The starting design was a nanobody directed at a CdiI immunity protein domain-containing protein from Corallococcus. All structures and outcomes here came from prediction rather than measurement, so real binding may differ.

Target sequence: MSGLPPDDVLADYLAQELRPDANRAQGMLNVLASLRQGRRERWDVTGETWSLELNRARASIHSEVAIPGRSQDLPLEEFEDAIRSWLEFMELSRAH

Starting nanobody, numbered sequentially: EVQLVESGGGLVQAGGSLRLSCVASGIISYLHVNAWYRQPPGNERDWVATILASVAEYADSVKGRFTVSRDNAKNTLYLQMNSLEPEDTATYYCWDRRRDIWGQGTLVTVSS

The predicted pose of the binder on its target:
Amino acid sequence: MSGLPPDDVLADYLAQELRPDANRAQGMLNVLASLRQGRRERWDVTGETWSLELNRARASIHSEVAIPGRSQDLPLEEFEDAIRSWLEFMELSRAH
Amino acid sequence: EVQLVESGGGLVQAGGSLRLSCVASGIISYLHVNAWYRQPPGNERDWVATILASVAEYADSVKGRFTVSRDNAKNTLYLQMNSLEPEDTATYYCWDRRRDIWGQGTLVTVSS
Repeated sequence: MSGLPPDDVLADYLAQELRPDANRAQGMLNVLASLRQGRRERWDVTGETWSLELNRARASIHSEVAIPGRSQDLPLEEFEDAIRSWLEFMELSRAH
Repeated sequence: EVQLVESGGGLVQAGGSLRLSCVASGIISYLHVNAWYRQPPGNERDWVATILASVAEYADSVKGRFTVSRDNAKNTLYLQMNSLEPEDTATYYCWDRRRDIWGQGTLVTVSS
């Protein structure tokens, strides 16, 4: 075993796509609420670096730039928890 | 009820290295924010490092010398401390933000 950490698509997405400010993470929480409440069935976006496919059950994260392709699929609840944790992480970083 | 226990502290000469461990008695999700803080004798508790998943940030005073990591299978958070300086002397604490729980601390003393 190499001892290297596993490929962490979620961590890279958080740091690269949601780092600029809290507004992007808050906007994502609004999207997630709309899915949970049934106001939409899915939400998909293709960006320059990352694309995201959300439905009420799952989140799928895809790199648009990695070779070979990188992706991660996880329960929507875990994705939401990660977004909330990212807000906490940014707040701690600002305080210090 | 989850508890955190730090270990690995001790007396070390300047320039030396130590690795601190923080073992949780229950599962700590890697999607939780965890941190190391330190309290120099007679001073306030200072932030050292924060980790979420594989993303870490460090106080300027320890960048390049300290590395935070975790082993999720063992419910353990680590702090690798290299090139230690007398100013690193402190009691080191780990913290889980979600549960707002702290360990009891482990003392690191760096001598000249």

The nanobody sat against a mostly helical surface. Its CDR1 and CDR2 gathered around target S85, W86 and F89, and reached target D8 and A11 near the N terminus. In CDR3, R98 formed salt bridges with target D81 and E88, while W95 leaned on target L92. This was our first working design.

## Mutant 1: Y30K/L31D

In CDR1, Y30 lay against target D8 and hydrogen-bonded to it, while the backbone of L31 bonded to target S85. The binder bearing Y30K/L31D was predicted to fall far below the working design. It had no reliable placement on the target. The aspartate may have been repelled by target E78 and D81, though either change could have been responsible.

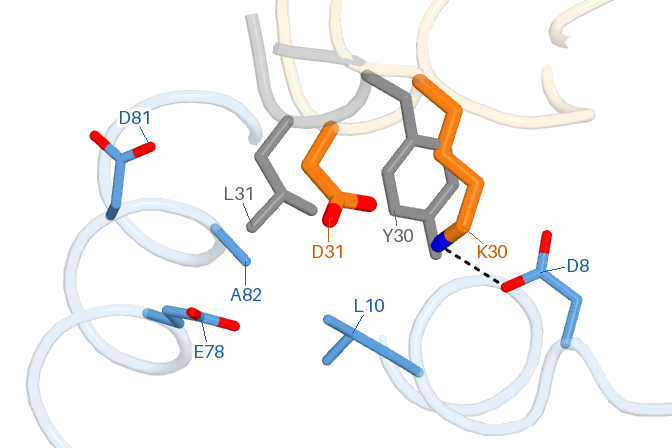
Y30K/L31D near target D8, E78 and D81, with old side chains gray, new ones orange and target residues blue. Here and below, any dashes link polar atoms that lie close in one sampled model; the text goes by what most predictions agree on, which may be fewer bonds.

## Mutant 2: Y30K/V33N

Here the same replacement of Y30, the partner of target D8, accompanied a change at V33, which rested on target S85, E88 and F89. With Y30K/V33N, recognition was expected to deteriorate sharply. Again no dependable pose emerged. Asparagine is costly to bury beside an aromatic ring, but the shared lysine was also a suspect.

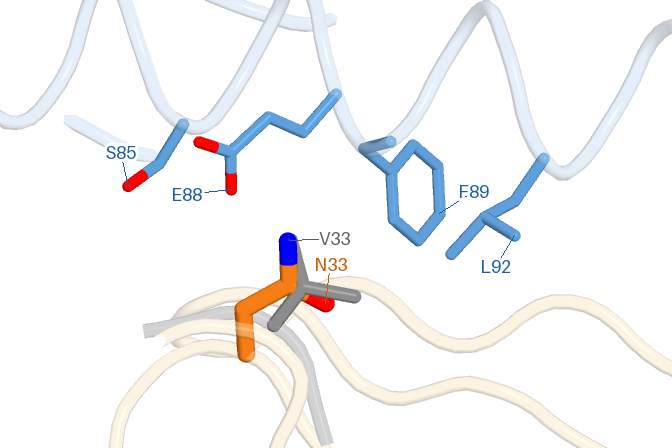
V33N, laid onto the earlier pose, beside target S85, E88 and F89.

## Mutant 3: L31F/A56I

L31 held target S85 through its backbone, and A56 in CDR2 only grazed target F89. According to the model, L31F/A56I left binding essentially unaffected, and we kept the working design. F31 retained the backbone bond and reached target L10, A11, L14 and A82, while I56 stayed peripheral. V33 lost touch with target S85, perhaps offsetting the added packing.

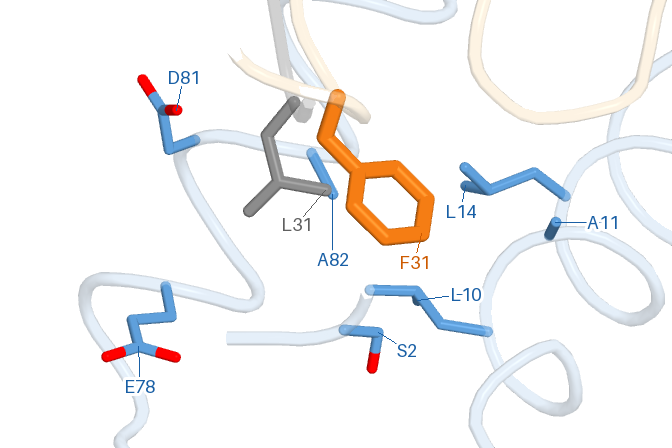
L31F among target L10, A11, L14 and A82.

## Mutant 4: V55P

V55 in CDR2 nestled against target A11, W86 and F89. The binder bearing V55P was predicted to do much worse than the working design. The model could not settle on a complex. Proline restricts the backbone and removes its amide hydrogen, so it probably distorted a loop that supplied much of the hydrophobic contact.

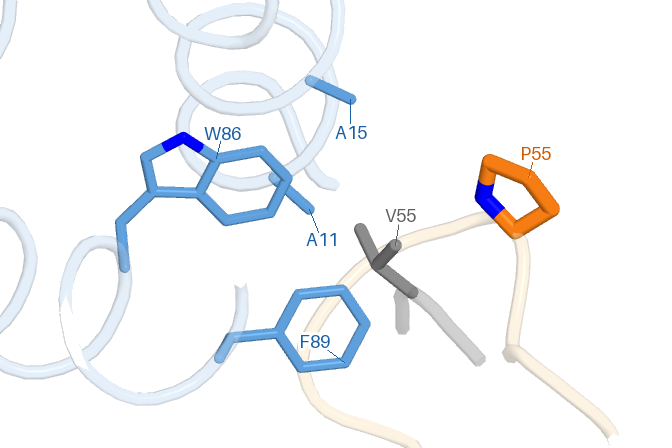
V55P, laid onto the earlier pose, facing target A11, W86 and F89.

## Mutant 5: V33P/V55I

Both valines touched target F89, with V33 also meeting target S85 and E88, and V55 meeting target A11 and W86. With V33P/V55I, predicted recognition deteriorated severely. No trustworthy pose remained. Proline at the end of CDR1 seemed the more disruptive change, since isoleucine adds just one carbon to valine, but this pair could not separate them.

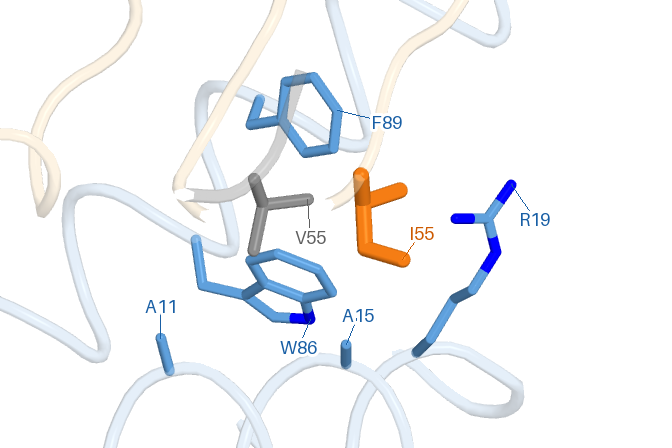
V55I with target A11, A15, W86 and F89.

## Mutant 6: I51L

I51 in CDR2 made only glancing contact with target F89. In the model, I51L greatly decreased binding, leaving the nanobody without a convincing placement. The target contacts did not explain this. Isoleucine here commonly faces the nanobody's own core, so its shape may have supported the loop.

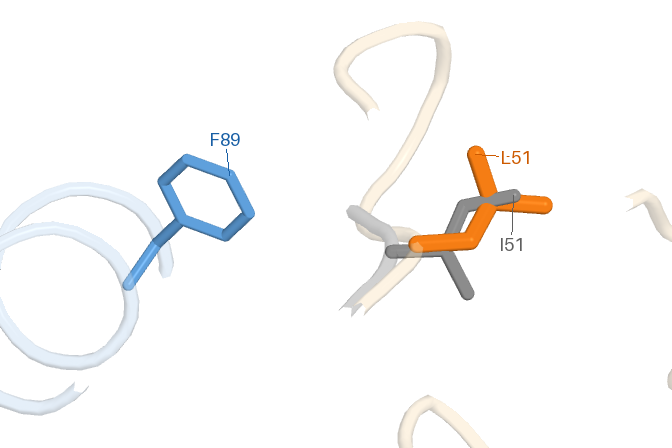
I51L, laid onto the earlier pose, near target F89.

## Mutant 7: Y30R/A56T

Y30 still hydrogen-bonded to target D8, and A56 brushed target F89. The binder bearing Y30R/A56T was predicted to outperform the working design, and took its place. R30 formed a salt bridge with target D8, while T56 remained at the margin. Charge pairing was the likely benefit, although neither change was tested alone.

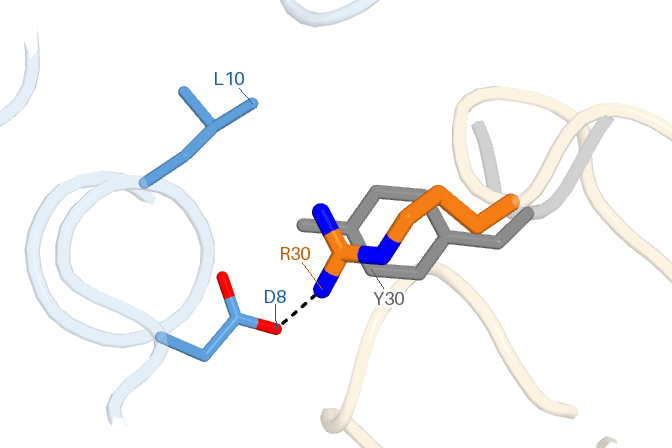
Y30R beside target D8 and L10.

## Mutant 8: R30K/T56V

R30 was now paired with target D8, and T56 skimmed target F89. With R30K/T56V, recognition was expected to deteriorate badly. K30 kept the salt bridge and V56 stayed marginal, but S54 lost its hydrogen bonds to target D8, and V33 left target S85. Positive charge alone apparently was not enough. Arginine's broader bonding geometry may have mattered, though valine could have contributed.

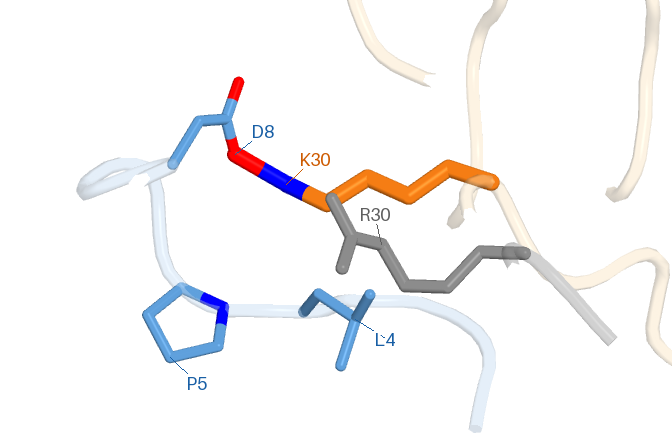
R30K near target L4, P5 and D8.

## Mutant 9: S54G/R97K

S54 in CDR2 hydrogen-bonded to target D8, while R97 in CDR3 lay along target E88 and paired with target E91. According to the model, S54G/R97K left binding about the same, and was not adopted. G54 made no lasting contact, and K97 kept only the packing against target E88. The lost polar links were probably exposed enough for water to replace cheaply.

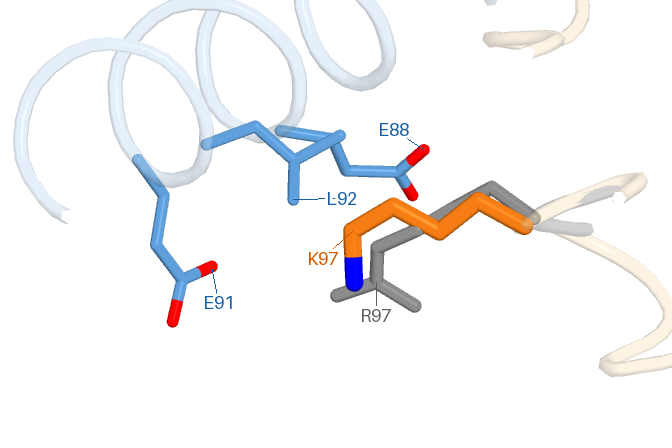
R97K with target E88, E91 and L92.

## Mutant 10: T50I/V55I

In CDR2, T50 touched target F89, and V55 touched target A11, W86 and F89. The binder bearing T50I/V55I surpassed the working design in the prediction and replaced it. I50 added target L92 and S93, and I55 added target L14. Framework residues D46 and W47 gained bonds to target H96 and L92 respectively, while R97 released target E91. Fuller hydrophobic coverage probably helped, which also pointed to proline as the trouble in mutant 5.

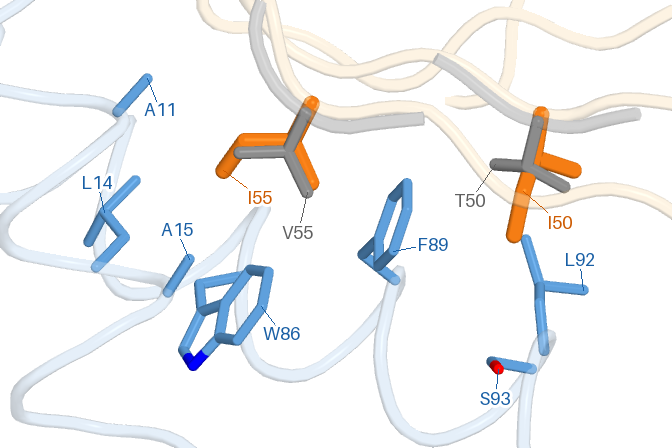
T50I/V55I against target A11, L14, W86, F89, L92 and S93.

## Mutant 11: A53L

A53 in CDR2 scarcely reached target D8 and A11. With A53L, recognition was expected to improve, and this became the working design. Leucine settled against target D7, L10 and A11, apparently filling space that alanine had left empty. R30 traded target D8 for salt bridges with target D7 and E78. The new framework hydrogen bonds disappeared, suggesting they were dispensable.

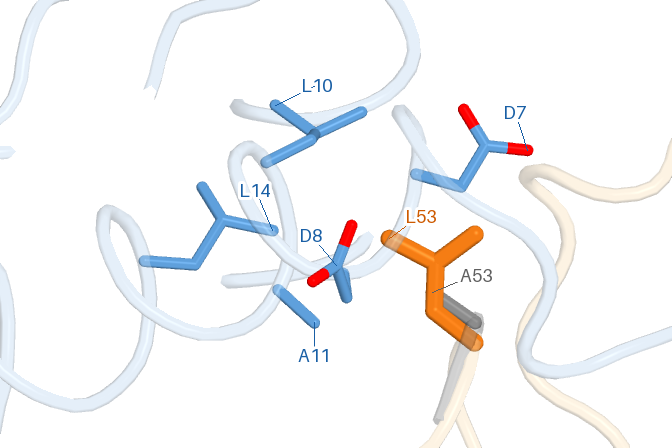
A53L beside target D7, D8, L10 and A11.

## Mutant 12: L52W

L52 sat centrally in the interface, against target S85, W86 and F89. According to the model, L52W strongly decreased binding. Tryptophan kept those partners and added target L14, but I55 lost contact with target W86. The bulky ring probably crowded a site that leucine already filled, displacing its neighbor.

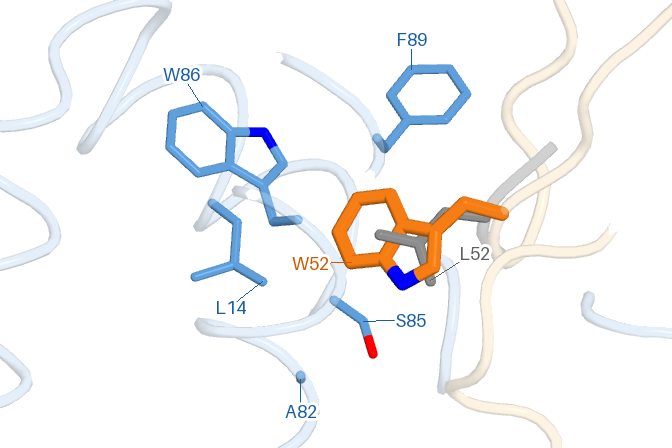
L52W among target L14, S85, W86 and F89.

## Mutant 13: I50N/L53E

I50 covered target F89, L92 and S93, and L53 covered target D7, L10 and A11. The binder bearing I50N/L53E was predicted to trail the working design by a wide margin. N50 hydrogen-bonded to target S93 and the backbone of target F89, but E53 hardly touched its patch, and R30 lost target E78. Replacing hydrophobic packing with a negative charge near target D7 was a plausible cause, though not an isolated one.

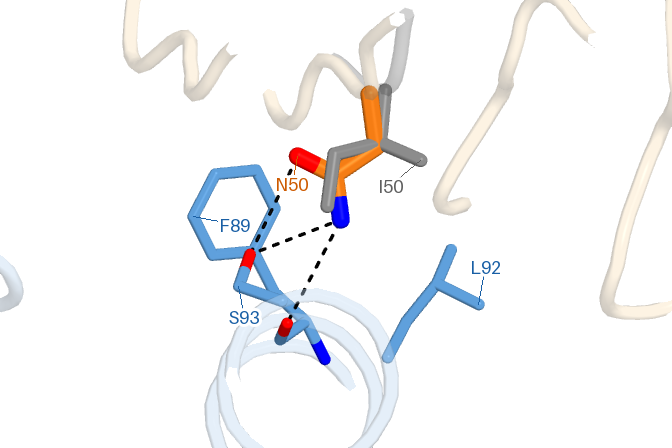
I50N next to target F89, L92 and S93.

## Mutant 14: L53N/I55A

L53 lay on target D7, L10 and A11, while I55 spanned target A11, L14, A15, W86 and F89. With L53N/I55A, predicted recognition deteriorated drastically. The complex had no well-defined arrangement. Making one side chain polar and shortening the other presumably stripped too much hydrophobic surface from CDR2.

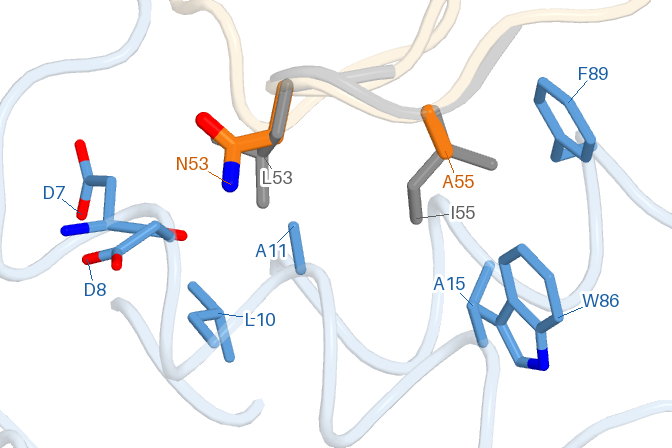
L53N/I55A, laid onto the earlier pose, near target D7, L10, A11, W86 and F89.

## Mutant 15: L52W/E57L

L52 contacted target S85, W86 and F89, while E57 in CDR2 touched target F89 and hydrogen-bonded to target S93. In the model, L52W/E57L decreased binding substantially. L57 kept both partners but could not form the bond. W52 again reached target L14 as I55 lost target W86, so crowding by tryptophan could have accounted for the result.

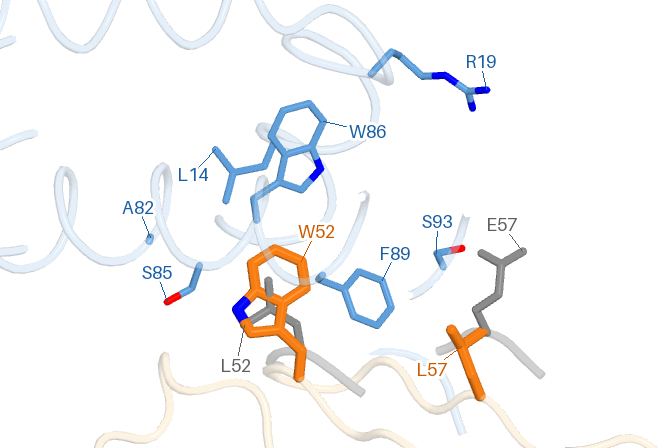
L52W/E57L with target L14, S85, W86, F89 and S93.

## Mutant 16: L53P/R98Y

L53 rested on target D7, L10 and A11. R98 in CDR3 paired with target D81 and E88 and hydrogen-bonded to target S85. The binder bearing L53P/R98Y was predicted to fare far worse than the working design. No credible pose was found. Proline may have bent CDR2, and tyrosine could not replace the salt bridges, so either might have sufficed.

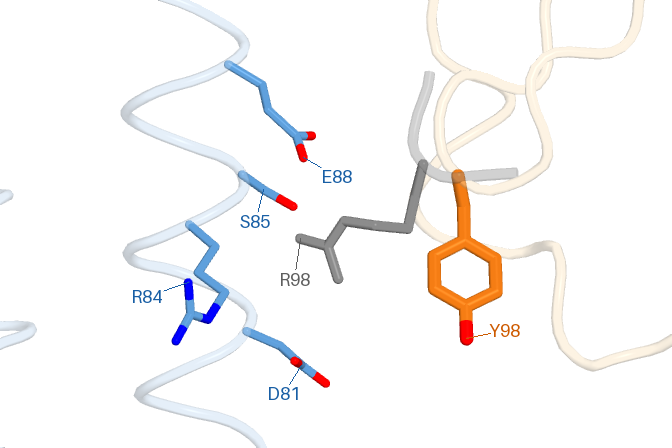
R98Y, laid onto the earlier pose, near target D81, S85 and E88.

## Mutant 17: L52W/E57Q

These changes again involved L52, against target S85, W86 and F89, and E57, against target F89 and S93. With L52W/E57Q, recognition was expected to deteriorate steeply. Q57 preserved the bond to target S93 but left target F89. W52 reached target L14, and I55 once more lost target W86. That recurring pattern implicated tryptophan and told us little about position 57.

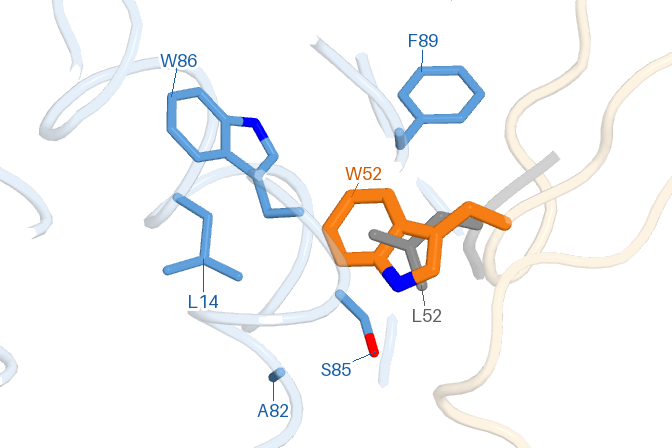
L52W beside target L14, A82, W86 and F89.

## Mutant 18: L53F

L53 occupied the patch formed by target D7, L10 and A11. According to the model, L53F decreased binding, though not drastically. Phenylalanine retained all of these partners and added target L14, so the contacts alone did not explain the decline. A rigid, flat ring may have fitted less comfortably than leucine.

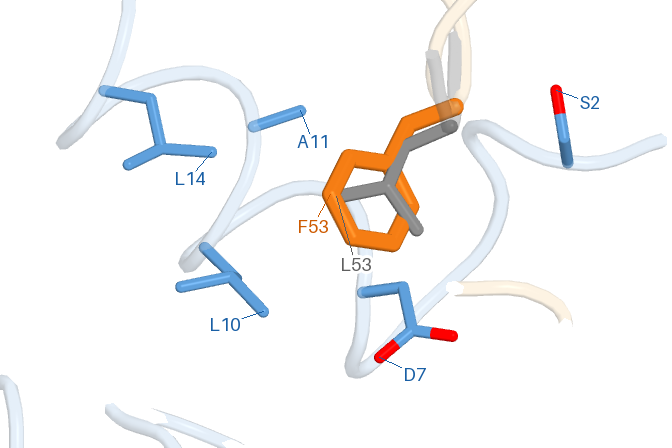
L53F against target D7, L10, A11 and L14.

## Mutant 19: I28L/I50T

I28 in CDR1 had no persistent target contact, whereas I50 touched target F89, L92 and S93. The binder bearing I28L/I50T was predicted to perform like the working design, which we retained. L28 stayed clear of the target, and T50 touched only target F89. The extra reach of I50 thus seemed optional, hinting that V55I had supplied more of mutant 10's gain.

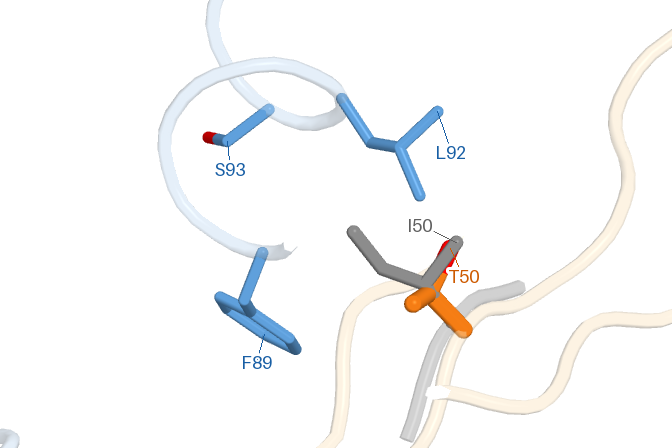
I50T near target F89, L92 and S93.

## What the predictions favored

The best design overall was mutant 11, carrying Y30R/T50I/A53L/V55I/A56T. It was predicted to bind far better than the start, with a confidently modelled interface.

Final sequence: EVQLVESGGGLVQAGGSLRLSCVASGIISRLHVNAWYRQPPGNERDWVAIILLSITEYADSVKGRFTVSRDNAKNTLYLQMNSLEPEDTATYYCWDRRRDIWGQGTLVTVSS

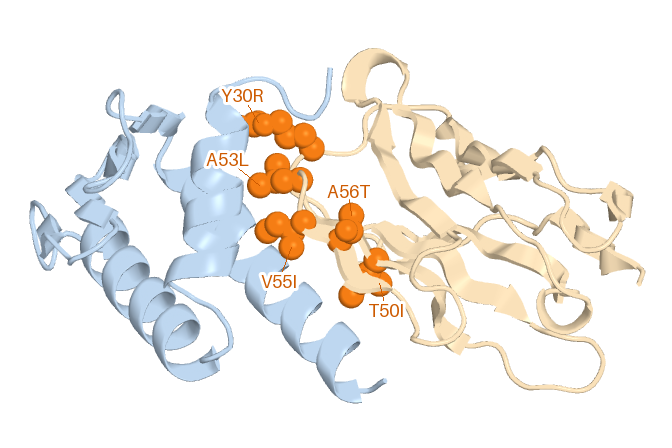
The final complex, with the target pale blue, the binder pale orange and side chains that differ from the start as orange spheres.

The predictions favored medium-sized aliphatic side chains at the center. Binder L52 and I55 covered target W86 and F89, with V33 alongside, while L53 filled the patch at target L10 and A11. Around the rim, they favored arginines facing acidic residues: binder R30 toward target D7 and E78, and R98 toward target D81 and E88. Binder position 50 accepted threonine or isoleucine, and changes at 28, 54 and 97 were tolerated in the pairs tried.

The clearest things to avoid, each tested alone, were leucine at binder position 51, tryptophan at 52, phenylalanine at 53 and proline at 55. Lysine at 30, proline or asparagine at 33, and polar residues or proline at 53 also fared poorly, though only in combinations. Overall, the model preferred a snug hydrophobic fit to extra bulk, even when the larger side chain touched more of the target.